Q: The target is a bacterial DUF2325 domain-containing protein: MSIILVGGMDRLGEQYLKEAKKQGMNLRIFSRAEQNMGSKIRHADAVVIFTNKVSHQARNEAVSAAKKQGIPVFMHHACGVCTLRECLNCVSLIQQQPASAICSQSGKEAQT

The starting minibinder is: SEQKILEFFRKLLKNPSLPDFIYLPNLGVEISIPDGASPSKKKAVIRYSFGIPVSEDDEEYLKKIPEFLPSEKSRKILNKYYKKILEEESQ

Predicted starting complex, target first:
């Protein structure tokens, strides 16, 4: 499962990545919104936006790009690791995904 | 899965301070909260989005922010999930 985070605190970047790996997700972080957000989110399963340090224009461009591609968006004004954990939990609830760590927990999912 | 979707919406209804914007294209729903809205105004927008009755003061507030209100389609979908949540809580 591929997740894009726009914004957040630079100093938390490694902790963000560790949290995503713990949940079996691939996280890409853009600490500031960049040009061509459409091409950067093209294969993402969800976009999370932490608005604390992102301009209104940059967040609107990220939201617009995600909407054009039919990608779920979650936006928060908070930017802590716990906030990301909750967002990633929400993504798991909304989408079916092959979370590699979770898939191996039982082996009883042999039914079609 | 529907059970996981109901769990998500149950959390959102109980903790209206969580997100400022939610867009779920697979479900056809969107919730937008104006920047700087107080906790009570965030709760009003969320309740209105699910088709839950709000106070007269909150109705007056909502009339001032039409661009943040959900579409009729989104509201009908959210209301169906709300009714299913109520059914489960009555058991």
């Amino acid at each position: 499962m591929s997740i894009i985070l726009v914004g957040g605190m630079d100093r938390l970047g490694e902790q963000y990545l560790k949290e995503a790996k713990k949940q079996g997700m691939n996280l890409r972080i853009f600490s500031r919104a960049e040009q061509n957000m459409g091409s950067k989110i093209r294969h993402a399963d969800a976009v999370v936006i932490f608005t604390n340090k992102v301009s209104h224009q940059a967040r609107n461009e990220a939201v617009s790009a995600a909407k054009k591609q039919g990608i779920p968006v979650f936006m928060h004004h908070a930017c802590g690791v716990c906030t990301l954990r909750e967002c990633l939990n929400c993504v798991s609830l909304i989408q079916q995904q092959p979370a590699s760590a979770i898939c191996s927990q039982s082996g009883k999912e042999a039914q079609t | 899965s529907e059970q996981k979707i109901l769990e998500f919406f149950r959390k959102l209804l109980k903790n209206p301070s969580l997100p400022d914007f939610i867009y779920l294209p697979n479900l056809g729903v969107e919730i937008s909260i104006p920047d700087g809205a107080s906790p009570s105004k965030k709760k009003a927008v969320i309740r209105y989005s699910f088709g839950i009755p709000v106070s007269e003061d909150d109705e007056e507030y909502l009339k001032k922010i039409p661009e943040f209100l959900p579409s009729e389609k989104s509201r009908k979908i959210l209301n169906k999930y709300y009714k299913k949540i109520l059914e489960e809580e009555s058991q």

How does it sit?

A: Every structure here, and every verdict on binding, is computed rather than measured. The binder's first strand pairs with a target strand, Asp20 and Phe21 bonding backbone to backbone with target Met75, and Tyr23 with target Val73. From the binder's first helix, Phe8 nestles among target Phe74, Cys90, Leu93 and Ile94. Binder Glu30 and Asp35 form salt bridges with target Lys67 and Arg59, respectively.

Q: Take residues as the binder's unless marked as target, and call the best design so far the parent. The first trial puts glutamate in place of Lys4, isoleucine in place of Leu6, glycine in place of Ser32 and glutamate in place of Asp35. Besides Asp35, only Lys4 makes steady contact, with target Leu93. Would binding be worse or better?

A: Far worse, by prediction. Both glutamates keep the old contacts, but Phe8 loses target Phe74 and other packing slips. No single substitution can be blamed.

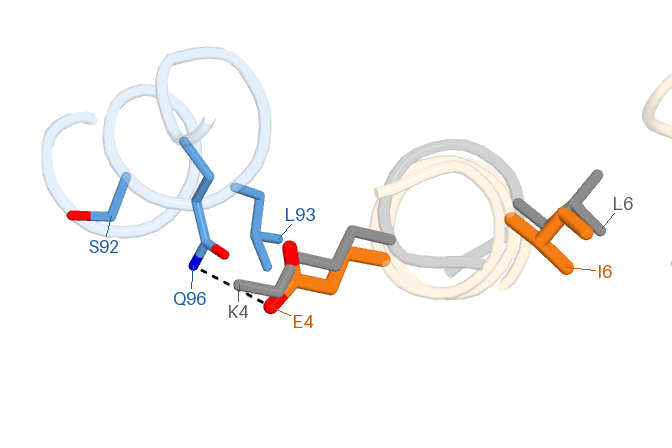
Glutamate replaces Lys4 and isoleucine Leu6 near target Leu93, with old side chains gray, new ones orange and target residues blue. The close-ups each come from a single predicted structure, whose polar contacts are dashed; the text follows the consensus of the predictions, so the two can differ.

Q: Next come histidine in place of Ser17, leucine in place of Asp20, serine in place of Phe21 and histidine in place of Tyr23. Ser17 has no steady partner, Asp20 bonds to target His77, and both rings touch target Val73. Is the complex more or less stable?

A: Much less stable in the model. The strands still pair, but positions 21 and 23 shed most of their packing, suggesting that backbone pairing is insufficient.

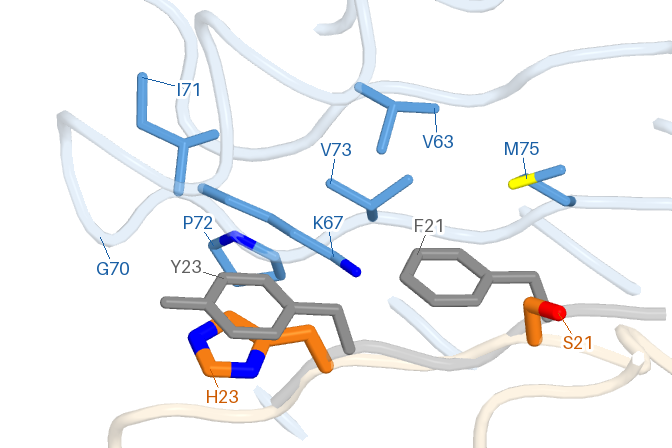
Histidine replaces Tyr23 and serine Phe21 beside target Val73 and Met75.

Q: Is binding lost with glutamine in place of Phe8, in its hydrophobic pocket?

A: Yes, predicted binding falls steeply. Gln8 reaches target Cys90 and Leu93 but misses target Phe74 and Ile94. A polar amide probably cannot replace the ring's broad, greasy surface.

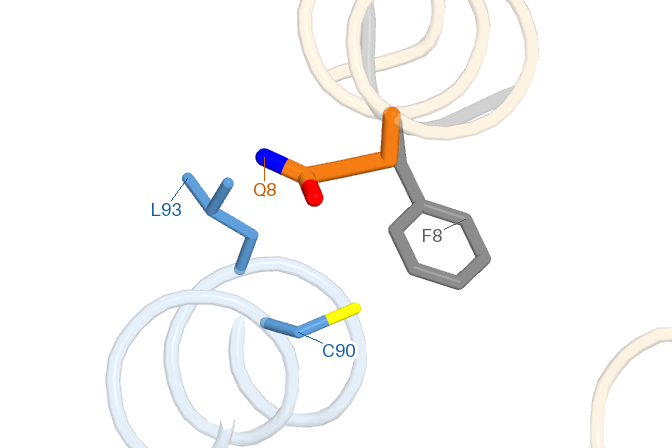
Glutamine replaces Phe8 near target Cys90 and Leu93.

Q: Phe21 lies against target Val63, Val73 and Met75. Does isoleucine in its place outperform the parent?

A: No, it is predicted to fall far short. Ile21 holds only target Met75. Though hydrophobic, it seems too short to span this patch.

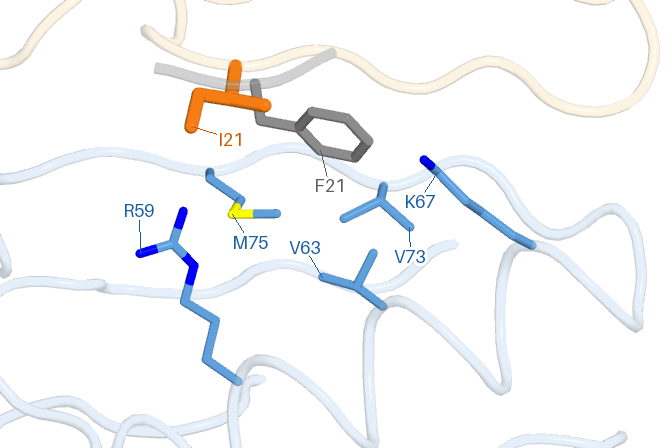
Isoleucine replaces Phe21 near target Val63, Val73 and Met75.

Q: Would tyrosine in place of Asp35, the loop residue paired with target Arg59, make binding worse or better?

A: Better, as computed, and this becomes the parent. Tyr35 trades the salt bridge for packing against target His77, which Asp20 now leans on too. Covering that ring may repay the lost charge pair.

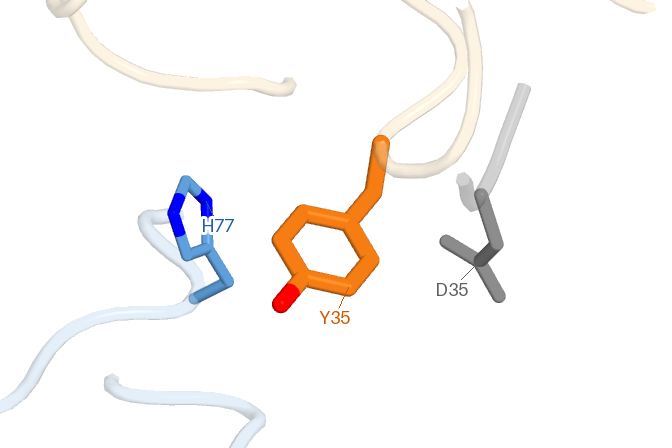
Tyrosine replaces Asp35 beside target His77.

Q: Consider glutamine in place of Ser1, arginine in place of Ser17, serine in place of Tyr23 and glycine in place of Pro25. The old serines hydrogen-bond to target Gln96 and His76, while Tyr23 and Pro25 cover the loop around target Ile71. What happens to the complex's stability?

A: It is expected to drop sharply. Arg17 gains a salt bridge to target Glu86, but Ser23 keeps only its backbone bond and Gly25 has no steady contact. Uncovering the target loop probably contributes.

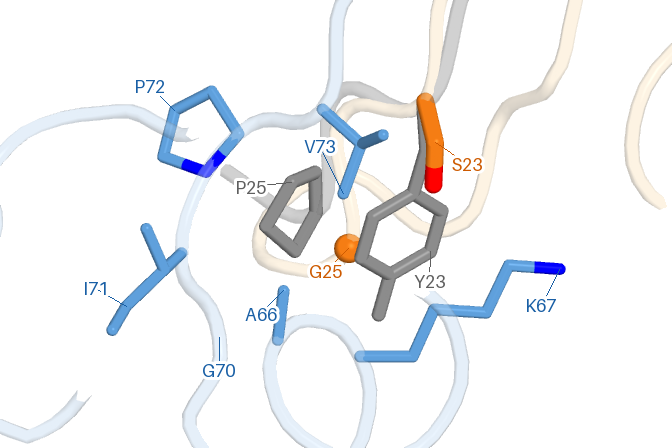
Serine replaces Tyr23 and glycine Pro25 near target Ile71 and Pro72.

Q: Is binding lost with leucine in place of Glu7, threonine in place of Tyr23, valine in place of Leu24 and arginine in place of Glu30? Their respective partners include target Leu93, Val73, Phe74 and Lys67.

A: Yes, the predicted loss is large, and no reliable pose emerges. Smaller strand residues, or arginine repelling target Lys67, are possible causes.

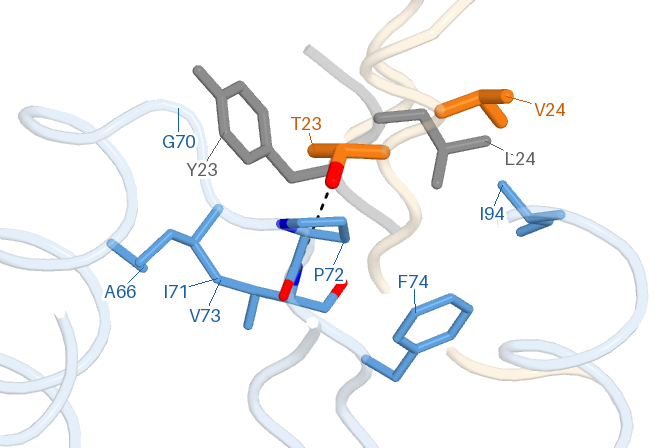
Threonine replaces Tyr23 and valine Leu24, shown with target Val73 and Phe74.

Q: Lys4 touches target Leu93, and in this parent the loop residue Pro19 touches target Phe74. Does isoleucine in place of Lys4, with serine in place of Pro19, outperform it?

A: No, the model ranks it far lower. Ile4 keeps its partner, while Ser19 leaves the ring and bonds to the backbone of target Met75. Lost nonpolar packing may matter, though neither substitution is tested alone.

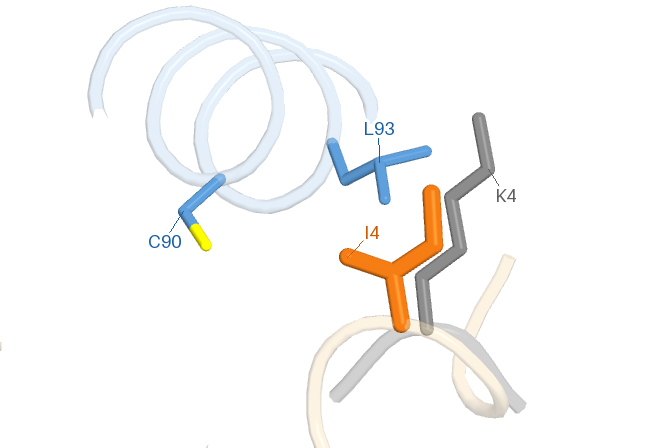
Isoleucine replaces Lys4 near target Cys90 and Leu93.

Q: Take glutamine in place of Ser1, alanine in place of Ile22, serine in place of Tyr23 and glycine in place of Pro25. Ser1 meets target Gln96, Ile22 target Phe74, and the others target Ile71. Worse or better?

A: Predicted binding is much worse. Ala22 still reaches target Phe74 and Ser23 target Val73, but Gly25 merely grazes target Gly70. Again, thinner cover over that loop may be responsible.

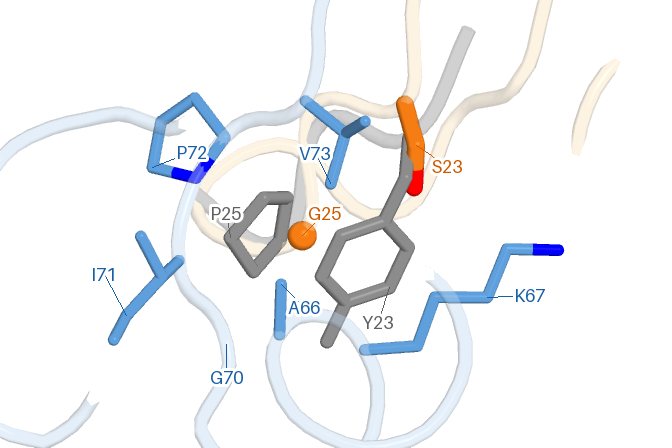
Serine replaces Tyr23 and glycine Pro25 near target Gly70 and Val73.

Q: With alanine in place of Lys4, leucine in place of Phe8, alanine in place of Tyr23 and phenylalanine in place of Glu30, is the complex more or less stable? The first two positions touch target Leu93, the others target Lys67.

A: Far less stable, by prediction, with a pose too uncertain to read. Removing two aromatic anchors and a salt bridge plausibly costs too much.

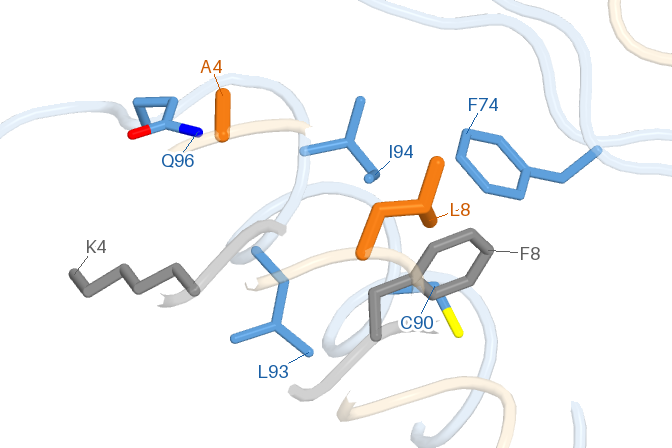
Leucine replaces Phe8 and alanine Lys4, overlaid on the parent's pose near target Phe74 and Leu93.

Q: Is binding lost with isoleucine in place of Val45, a second-helix residue without steady target contact?

A: Yes, modelled binding declines. Ile45 also stays off the target, and Asp20 stops packing against target His77. The contacts offer no direct explanation.

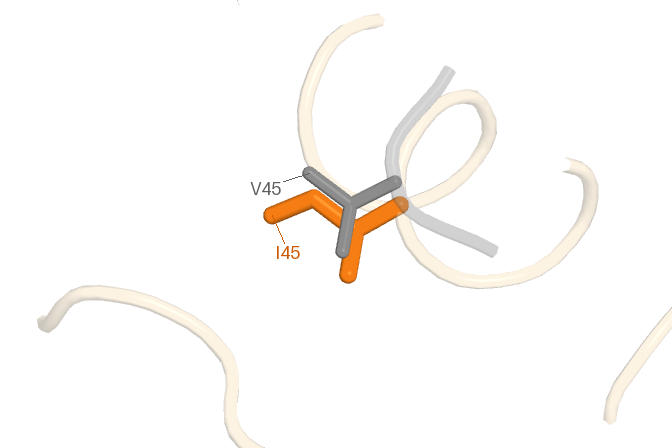
Isoleucine replaces Val45, with no target residue nearby.

Q: Does phenylalanine in place of Pro19, with glutamate in place of Lys64, outperform the parent? Pro19 touches target Phe74, while Lys64, in the third helix, has no steady partner.

A: Yes, it is predicted to, and both carry forward. Phe19 spans target Phe74, Cys87 and Cys90, while Glu64 stays off the interface. Fuller hydrophobic packing is a likely reason, though the pair is not separated.

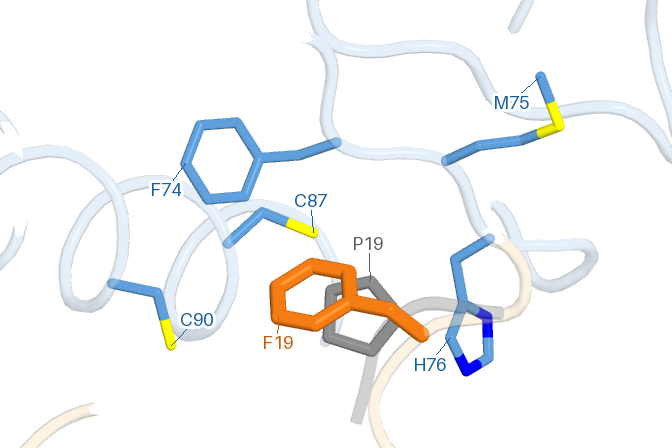
Phenylalanine replaces Pro19 near target Phe74, Cys87 and Cys90.

Q: Would threonine in place of Ser71, a loop residue off the interface, make binding worse or better?

A: Neither, as computed, so the parent stays. Thr71 makes no steady contact either, which probably explains it.

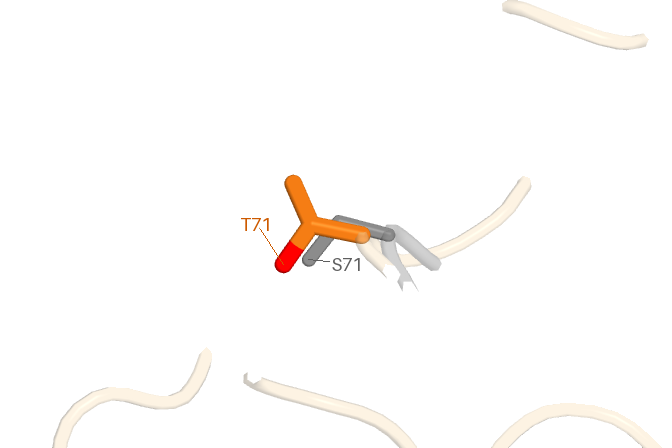
Threonine replaces Ser71, with no target residue nearby.

Q: What about aspartate in place of Phe19, on that hydrophobic patch, and methionine in place of Phe21, on target Val73 and Met75? Is the complex more or less stable?

A: It is expected to be far less stable, and has no dependable pose. A charge on the patch could be costly, as could losing the ring at 21.

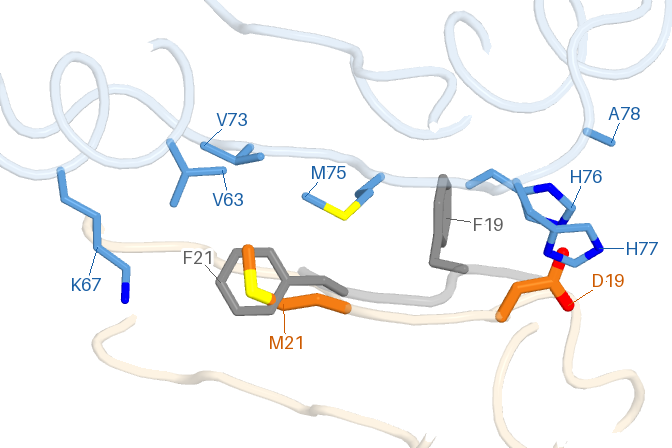
Methionine replaces Phe21 and aspartate Phe19, overlaid on the parent's pose near target Met75 and His76.

Q: Is binding lost with leucine in place of Phe19, aspartate in place of Tyr35, isoleucine in place of Val45 and proline in place of Glu72? Phe19 covers its patch and Tyr35 target His77; the two helix residues lack steady contacts.

A: No, predicted binding improves, making this the parent. Leu19 keeps target Phe74, neighbouring Leu18 now reaches target Cys90, and Asp35 regains target Arg59. Ile45 and Pro72 stay off the interface. The leucines may share the packing, but this set reverses an earlier gain and includes an earlier loss, so context apparently matters.

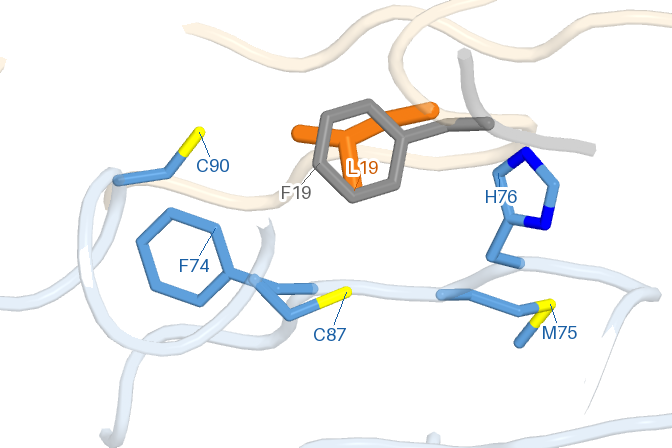
Leucine replaces Phe19 near target Phe74 and Cys90.

Q: Now take glutamine in place of Glu2, isoleucine in place of Phe8, asparagine in place of Leu18 and valine in place of Lys84. Phe8 fills its pocket, Leu18 touches target Glu86 and Cys90, and the others have no steady partners. Does this outperform the parent?

A: No, it is predicted to do far worse. The pose shifts, Ile8 retains only target Cys90, and Asn18 hydrogen-bonds to target His76 and His77. Those bonds seemingly cannot repay the lost packing.

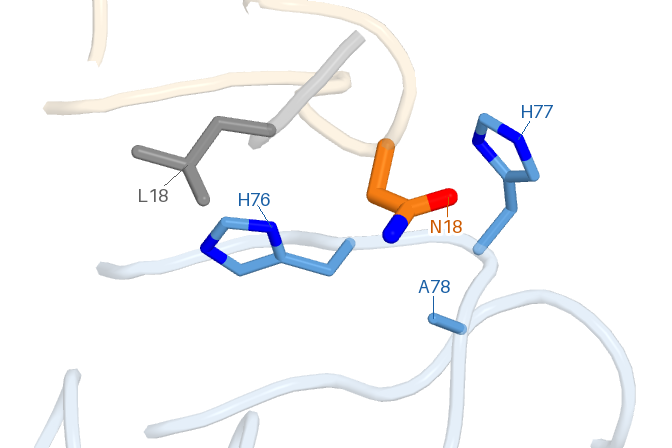
Asparagine replaces Leu18 near target His76, His77 and Ala78.

Q: Would arginine in place of Lys4, which now touches target Leu93 and Gln96, make binding worse or better?

A: Neither, in the model, and the parent stays. Arg4 keeps only target Leu93, where a similarly long, positive side chain probably serves as well.

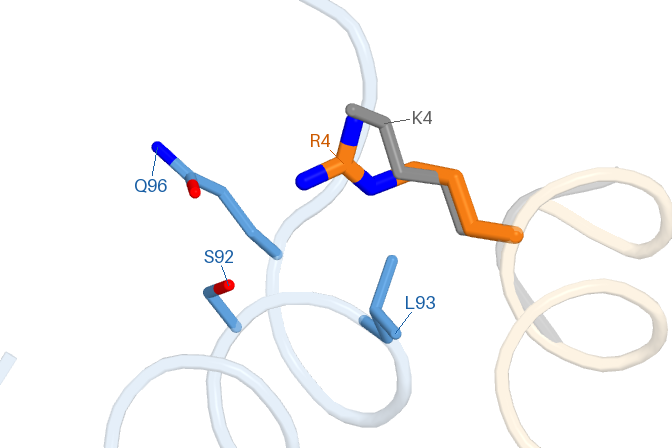
Arginine replaces Lys4 near target Leu93 and Gln96.

Q: Which design is best overall?

A: The one carrying Leu19, Ile45, Glu64 and Pro72, predicted to bind far better than the start, with a confidently modelled interface: SEQKILEFFRKLLKNPSLLDFIYLPNLGVEISIPDGASPSKKKAIIRYSFGIPVSEDDEEYLKEIPEFLPSPKSRKILNKYYKKILEEESQ

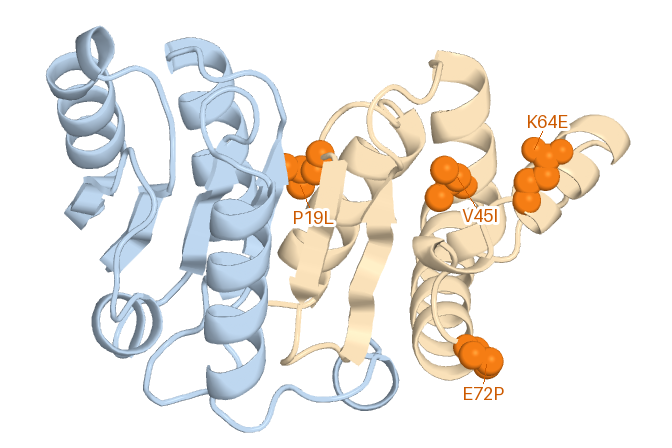
The final complex shows the target in pale blue and the binder in pale orange, with substituted side chains as orange spheres.

Q: What does this target want from a binder?

A: The predictions favor a strand paired with target Val73 and Met75, bearing large rings at 21 and 23, then Leu24 against target Phe74 and Pro25 over the target loop. They favor Phe8 in the hydrophobic pocket and nonpolar residues at 18 and 19 nearby. Glu30 and Asp35 supply salt bridges, though 35 also accepts tyrosine, and 4 takes lysine or arginine. The clearest things to avoid are glutamine at 8 and isoleucine at 21. Shrinking 23 or 25, or making 18 or 19 polar, also looks unfavorable, but that evidence comes only from combined substitutions.